Substitutions in a minibinder for an Asgard CBS domain protein

The target is a CBS domain-containing protein from the Asgard group.

Target sequence: MATNQKVPKTTYRDIASTRIIFCNEQDTVSIIAQKMAEFWVDTIFVKKDQGKVTGLITDGIIWNLIAKEDDPTDPRTLKAKDIMFEKFIRVNCDKSIESIDEVRKLLEKTKIQRICIVRDGEIVGLVRKKFIERVKRYSRSFTFELK

Starting binder: MTSEEFAEMVRRYGEELLEKLEEALKNKDPVALVDVLDDIKDFKQLVMVVAWAQGEAYKNAKKTFEKIMKKIEKVIKDNKEEIEKLVEEEKRMN

Here is the predicted structure of the unmutated complex.
Amino acid sequence: MATNQKVPKTTYRDIASTRIIFCNEQDTVSIIAQKMAEFWVDTIFVKKDQGKVTGLITDGIIWNLIAKEDDPTDPRTLKAKDIMFEKFIRVNCDKSIESIDEVRKLLEKTKIQRICIVRDGEIVGLVRKKFIERVKRYSRSFTFELK
Amino acid sequence: MTSEEFAEMVRRYGEELLEKLEEALKNKDPVALVDVLDDIKDFKQLVMVVAWAQGEAYKNAKKTFEKIMKKIEKVIKDNKEEIEKLVEEEKRMN
């Protein structure tokens, strides 16, 4: 009479933001910032033509461009391809999470402070270091949901 | 989102952050305080990047941002010692 309907452990899908916004490799910094404002996001995924995601851009990447004041080139004219971070970590959405510390350690392997979550090769989610830090602060439960 | 809509989002979210900051201080809550300080940092970076990249078109959003950040920074300055205490408390929890 037993039915074994066990709910799986927490997976990367469960902790990922699903607000995924794209730009094209030829979009300028100005267009990218417009998308960040339009969708209230700090991360934009870069596609080549209508194809696969080739990189990502964060507001921190753009912020660092602003800090280089003695650069003779106006950074607003740069393209997504010129500034994107290409070597981001991808994780299958169904991969189980044994502990939050496991996720934190994985995030430490990338300077972009994001892990991209995929299903069948498509980006479906984003895990940010700031979310993991928030979870650690509320360690008893996930009473603070990702917004 | 239009420049005006972005400015309204900046105002609304900024007021939410101010309220959270004040509540965390009132309750002497180390976790809530560090959480909202991180959100304030992220808010500042995003809005400044957008305002810089869009220039004059987003002037109203920048003005709105500056008004709310002045209020937030005053609360932080007025409570500097308590904030330092709570931040240290939160570090010891981790």
């Amino acid at each position: 009479m037993a039915t074994n309907q066990k709910v799986p452990k927490t997976t990367y899908r469960d902790i990922a933001s699903t607000r995924i916004i794209f730009c094209n490799e030829q979009d300028t910094v100005s267009i990218i910032a417009q998308k960040m404002a339009e969708f209230w996001v700090d991360t934009i995924f870069v596609k080549k033509d209508q194809g696969k995601v080739t990189g990502l851009i964060t507001d921190g990447i753009i912020w660092n461009l602003i800090a280089k004041e003695d650069d003779p080139t106006d950074p607003r004219t740069l393209k997504a391809k010129d500034i994107m971070f290409e070597k981001f970590i991808r994780v299958n959405c169904d991969k189980s999470i044994e502990s939050i510390d496991e996720v934190r350690k994985l995030l430490e392997k990338t300077k972009i402070q994001r892990i991209c979550i995929v299903r069948d090769g498509e980006i479906v989610g984003l895990v940010r270091k700031k979310f993991i830090e928030r979870v650690k602060r509320y360690s008893r439960s996930f009473t603070f949901e990702l917004k | 989102m239009t420049s005006e809509e972005f400015a309204e989002m900046v105002r609304r979210y900024g007021e939410e952050l101010l309220e959270k900051l004040e509540e965390a201080l009132k309750n002497k809550d180390p976790v809530a305080l560090v959480d909202v300080l991180d959100d304030i940092k992220d808010f500042k970076q995003l809005v400044m990047v957008v305002a810089w990249a869009q220039g004059e078109a987003y002037k109203n959003a920048k003005k709105t941002f500056e008004k709310i950040m002045k209020k937030i920074e005053k609360v932080i300055k007025d409570n500097k010692e308590e904030i330092e205490k709570l931040v240290e408390e939160e570090k010891r929890m981790n």

Every structure here, and every gain, loss or tie in binding, is a computed estimate rather than a measurement.

Q: The binder's Ala53, in helix 2, only grazes target Val29, Ser30, Ala33 and Arg76. Would the A53V mutant be predicted to outcompete the starting design?

A: Plausibly not; they look evenly matched. Valine packs against all those residues, but binder Trp52 and Gln54 lose hydrogen bonds, which may cancel the gain. The starting design remains the running best.

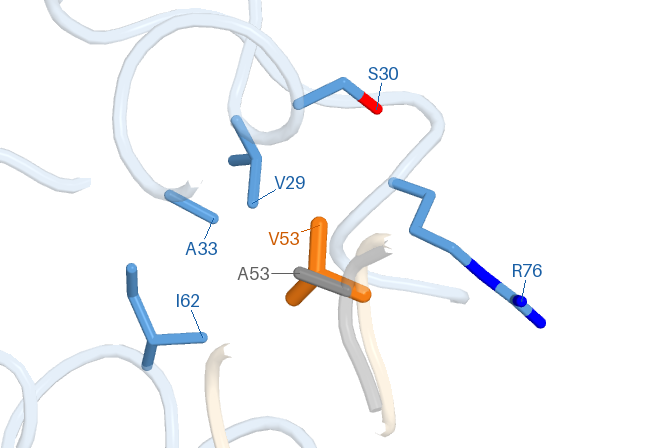
A53V beside target Val29, Ser30, Ala33 and Arg76, with the old side chain gray, the new one orange and target residues blue. Here and below, any dashes link polar atoms that lie close in one sampled model; only those that persist from model to model count as bonds in the text.

Q: Binder Leu46, in helix 2, rests on target Met36 and makes a backbone hydrogen bond with Asp59. Would the modelled binder bind better or worse after L46V?

A: Much worse, apparently, so leucine stays. The mutant has no reliably predicted placement on the target. A shorter side chain that branches near the backbone may fit poorly here and favor the helix less.

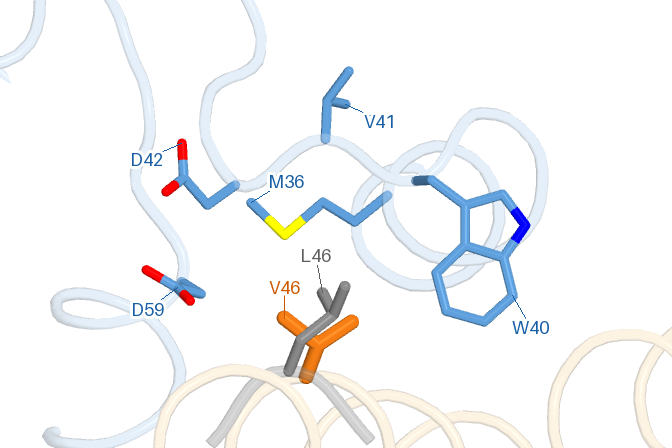
L46V with target Met36, Trp40, Asp42 and Asp59.

Q: Binder Ala32, in helix 2, just brushes target Tyr138. A32S: keep or toss, on predicted binding?

A: Either, as binding looks unaffected; alanine is retained. Serine makes equally faint contact, so this position probably contributes little.

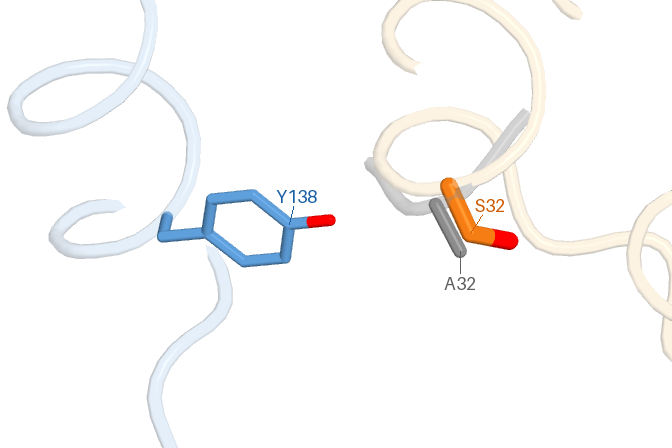
A32S near target Tyr138.

Q: Binder Met9, in helix 1, lies against target Trp40. How does the M9K mutant stack up against the running best on computed binding?

A: Ahead of it, and it becomes the running best. Lysine still packs on Trp40 and adds hydrogen bonds to the backbone of target Ala37 and Glu38. Its hydrocarbon stem probably does methionine's job while its amino group satisfies backbone carbonyls.

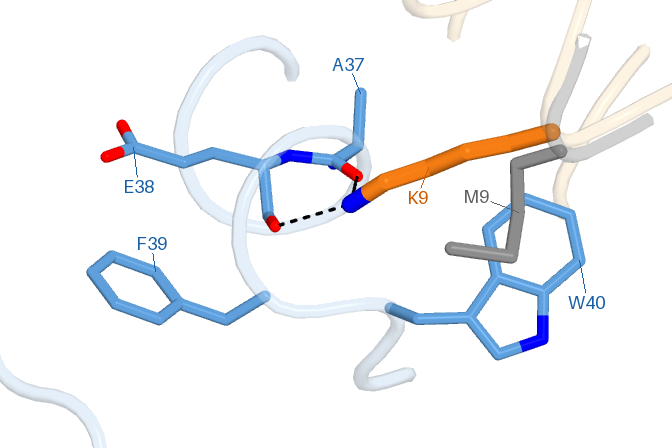
M9K with target Ala37, Glu38 and Trp40.

Q: Binder Phe6, also in helix 1, packs against target Ala37 and Trp40. Does F6Y reduce the predicted affinity?

A: No, it seems to increase, and Tyr6 joins Lys9 in the running best. Tyrosine keeps the aromatic ring and touches the same residues, so the contacts do not explain the gain.

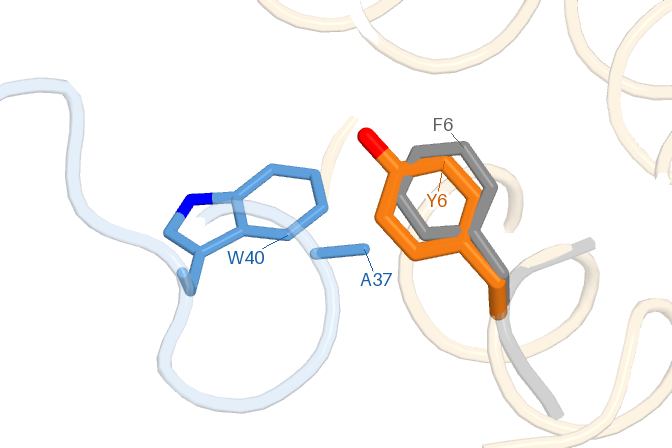
F6Y beside target Ala37 and Trp40.

Q: With binder Tyr6 now on target Ala37 and Trp40, would the Y6L mutant be expected to outcompete the running best?

A: No, plausibly it would lose by a wide margin, so tyrosine stays. Leucine reaches the same partners, though binder Leu46 loses touch with target Asp42. Since phenylalanine and tyrosine both fare better, a broad, flat ring seems to matter here.

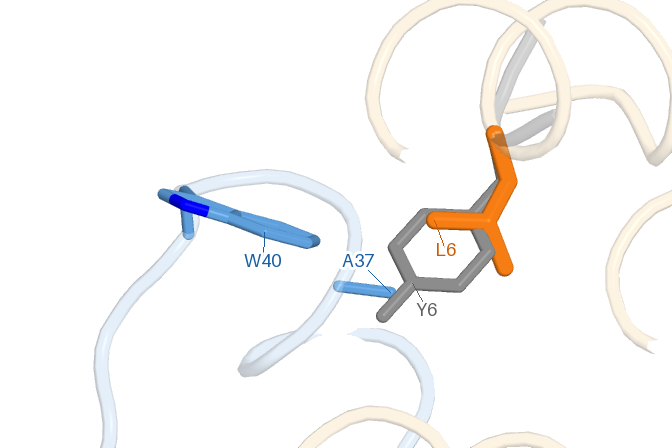
Y6L beside target Ala37 and Trp40.

Q: Binder Val10, in helix 1, also leans on target Trp40. Would predicted binding be better or worse after V10A?

A: Worse, apparently, and valine is kept. Alanine hardly reaches Trp40, while binder Lys9 loses its hydrogen bond to target Glu38 and binder Glu90 its salt bridge to target Arg137. Valine's bulk probably helps seat helix 1 against the tryptophan.

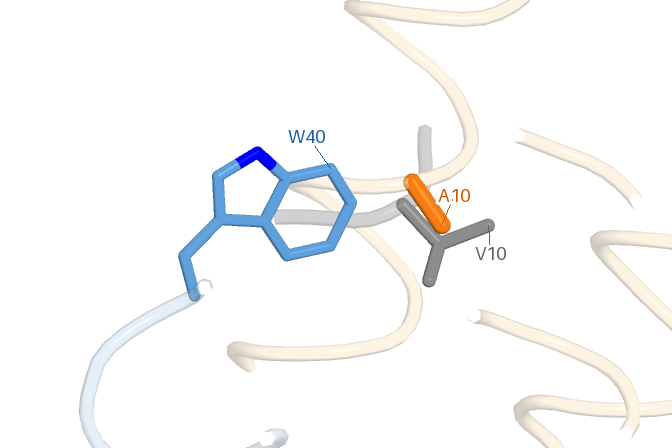
V10A next to target Trp40.

Q: In the running best, binder Leu46 nestles among target Met36, Trp40, Asp42 and Asp59. L46I: keep or toss, on computed binding?

A: Toss; predicted binding worsens. Isoleucine holds the other contacts but loses Trp40, as does binder Phe43. Like valine, it branches next to the backbone, suggesting that this site needs leucine's shape as well as its size.

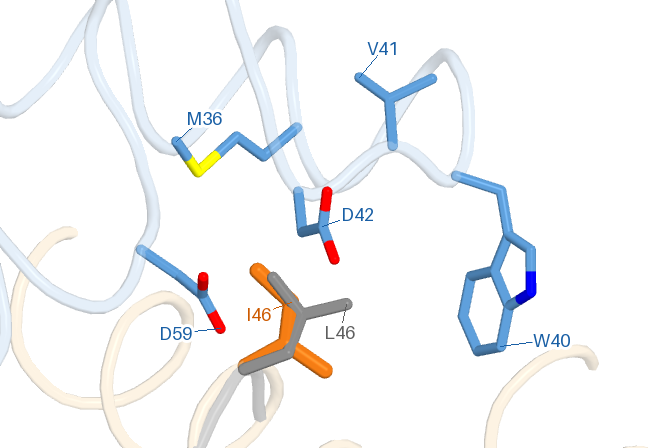
L46I among target Met36, Trp40, Asp42 and Asp59.

Q: Binder Met48, in helix 2, sits against target Trp63. How does the M48E mutant compare with the running best on modelled binding?

A: Roughly level, so methionine remains. Glutamate also packs on Trp63, perhaps using its methylene groups while its charge stays in solvent.

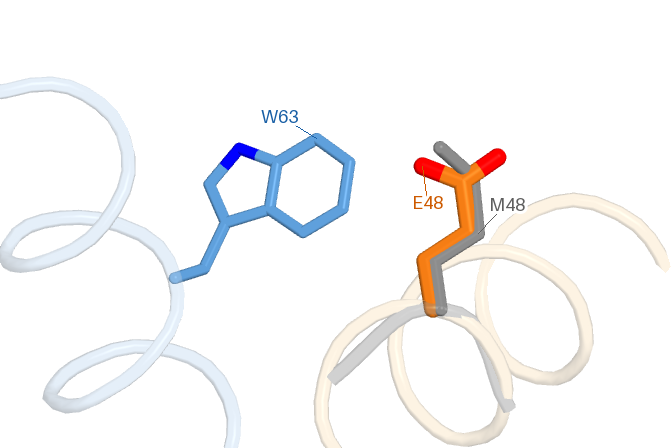
M48E beside target Trp63.

Q: Binder Phe43 contacts target Trp40 from helix 2. Does F43G lower the expected affinity?

A: Yes, it seems to fall, and phenylalanine stays. Glycine has no lasting contact with the target, although binder Gln54 gains a hydrogen bond to target Ser30. The likely costs are lost packing on Trp40 and a floppier helix.

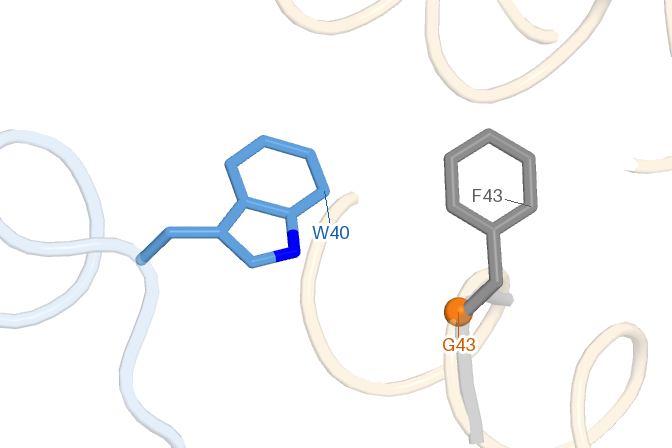
F43G next to target Trp40.

Q: Binder Trp52, in helix 2, covers target Ile62, Ile66, Pro75 and Arg76, with a backbone hydrogen bond to the last. Would the W52F mutant be predicted to beat the running best?

A: Plausibly not; they look evenly matched, and tryptophan is retained. Phenylalanine gives up Ile62 and the hydrogen bond but keeps the rest, while binder Asp42 gains a salt bridge to target Arg128. A smaller ring may be enough for this patch.

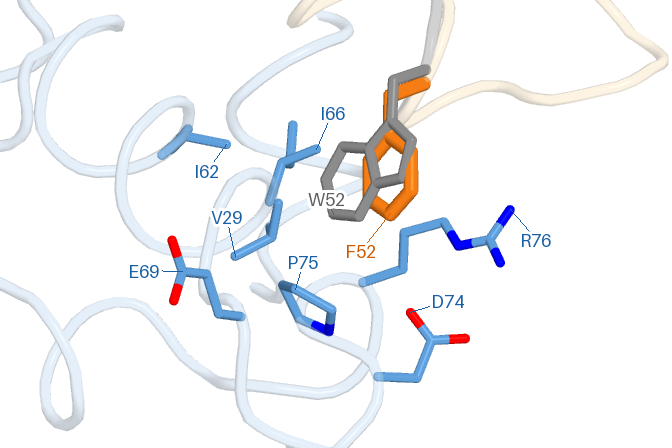
W52F with target Ile62, Ile66, Pro75 and Arg76.

Q: Binder Gln45, in helix 2, hydrogen-bonds to target Asp59 and packs on it and Trp63. Would the modelled binder bind better or worse after Q45R?

A: Neither; it should be similar, so glutamine stays. Arginine forms a salt bridge with Asp59 and packs on it, Gly60 and Trp63. Both long polar side chains span the gap, and the charge seems to add little.

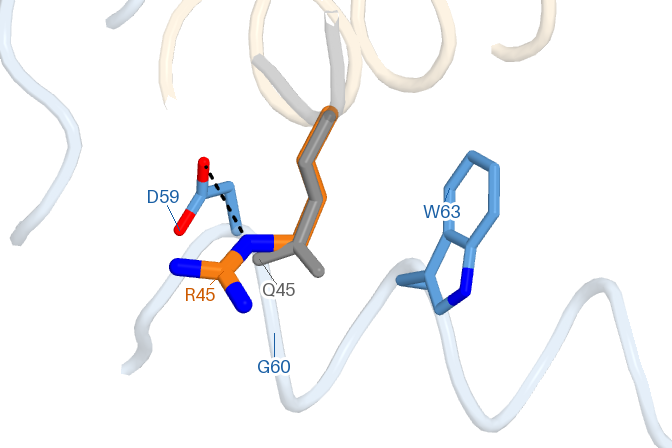
Q45R with target Asp59, Gly60 and Trp63.

Q: Binder Asp35, in helix 2, forms salt bridges with target Arg134 and Arg137 and packs on Arg134 and Tyr138. D35N: keep or toss, on predicted binding?

A: Either, since binding looks unchanged; aspartate carries on. Asparagine hydrogen-bonds to Arg137 and Tyr138 and makes a backbone hydrogen bond with Arg134, which may make up for the missing salt bridges.

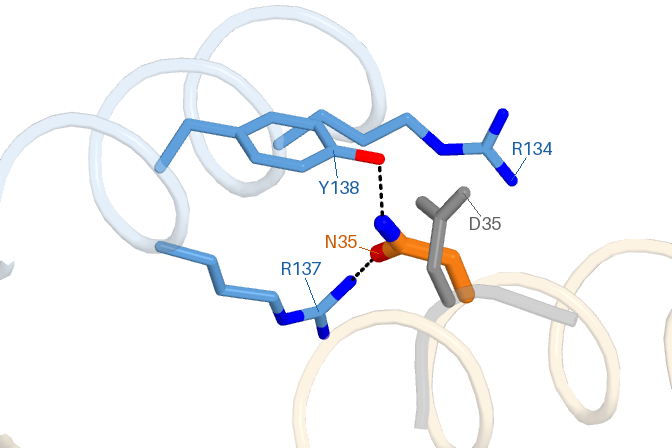
D35N with target Arg134, Arg137 and Tyr138.

Q: Binder Val31, in helix 2, rests on target Arg137 and Tyr138. Where does the V31D mutant stand against the running best on computed binding?

A: About level, so valine is kept. Aspartate leaves Tyr138 but stays on Arg137, adding a salt bridge to target Arg140 and a hydrogen bond to Ser141. Polar contacts appear to replace nonpolar packing with no net gain.

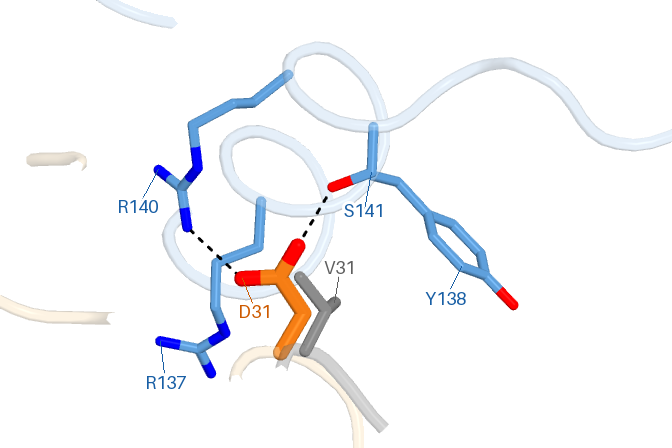
V31D with target Arg137, Tyr138, Arg140 and Ser141.

Q: Binder Val50, in helix 2, packs against target Ala37. Does V50M reduce the predicted affinity?

A: Yes, it seems to drop sharply, and valine stays. Methionine also reaches target Ala33, and binder Ala53 gains a backbone hydrogen bond with target Ser30, but binder Lys9 loses its bond to target Glu38. The longer side chain may crowd a close fit and shift the binder.

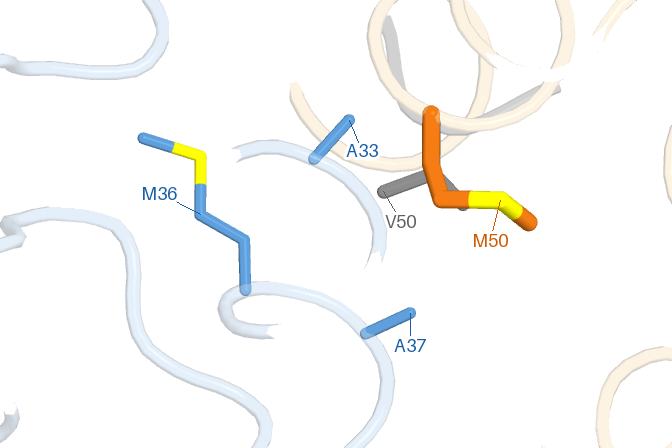
V50M with target Ala33, Met36 and Ala37.

Q: Binder Tyr58, in helix 3, only skims target Ala37 in the running best. Would the Y58M mutant be expected to outcompete that design?

A: Plausibly not; the two look alike, and tyrosine remains. Methionine scarcely meets Ala37 either, suggesting a peripheral position. Binder Gln54 picks up a hydrogen bond to target Ser30 without evident benefit.

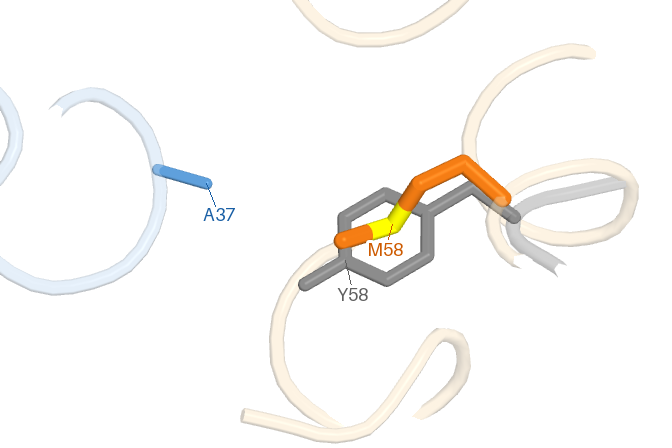
Y58M near target Ala37.

Q: Binder Gln45 still hydrogen-bonds to target Asp59 and lies against Trp63. Would computed binding be better or worse after Q45N?

A: Worse, apparently, so glutamine is kept. Asparagine offers the same amide on a shorter stem, losing the hydrogen bond and Trp63 and only grazing Asp59. Given that arginine is tolerated, reach seems to be the requirement.

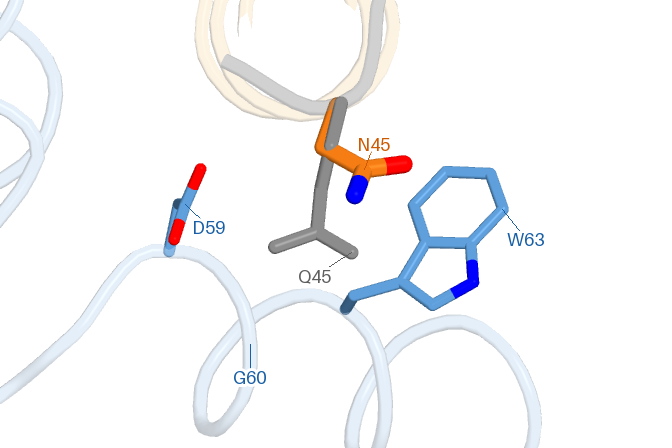
Q45N with target Asp59, Gly60 and Trp63.

Q: Binder Glu90, in helix 3, packs on target Arg137 and forms salt bridges with it and Arg140. E90Y: keep or toss, on modelled binding?

A: Either; binding looks unaffected, and glutamate stays. Tyrosine still packs on Arg137 but cannot form the salt bridges, which may be too exposed to contribute much.

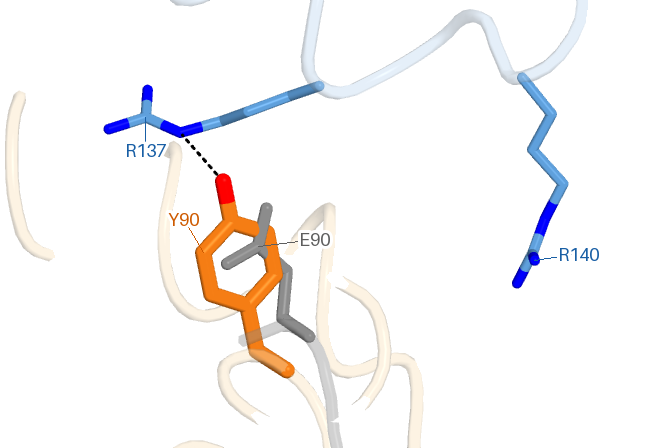
E90Y beside target Arg137 and Arg140.

Q: Which design is best overall?

A: The one carrying M9K and F6Y. It is predicted to bind far better than the starting design, with a confidently modelled interface.

Final binder: MTSEEYAEKVRRYGEELLEKLEEALKNKDPVALVDVLDDIKDFKQLVMVVAWAQGEAYKNAKKTFEKIMKKIEKVIKDNKEEIEKLVEEEKRMN

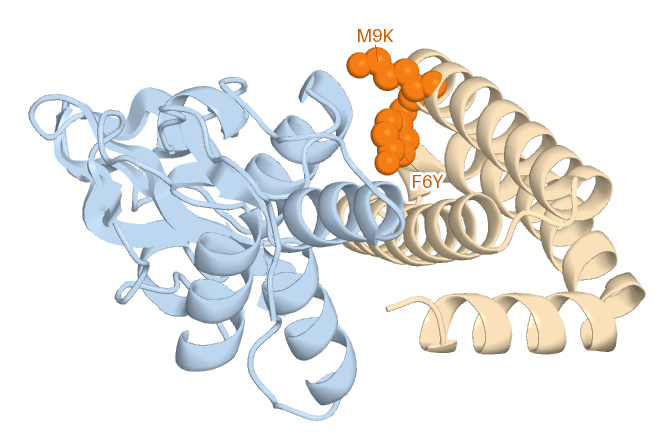
The final complex, with the target pale blue, the binder pale orange and the M9K and F6Y side chains as orange spheres.

Q: What does this target want from a binder?

A: The predictions favor close packing around target Trp40 and Ala37. On the binder, that means an aromatic ring at position 6, preferably tyrosine, a lysine at 9 that can also reach the target's backbone, and the nonpolar bulk of Val10 and Phe43. They also favor leucine at 46, compact valine at 50, and a long polar side chain at 45 to reach target Asp59 and Trp63. Either tryptophan or phenylalanine serves at 52.

The target's basic patch of Arg134, Arg137 and Arg140 looks more forgiving, accepting single changes of charge at binder positions 31, 35 and 90. The substitutions tried at 32, 48, 53 and 58 also make little predicted difference. The predictions argue against trimming the side chains around target Trp40 or shortening binder Gln45, and most strongly against leucine at binder position 6, valine at 46 and methionine at 50.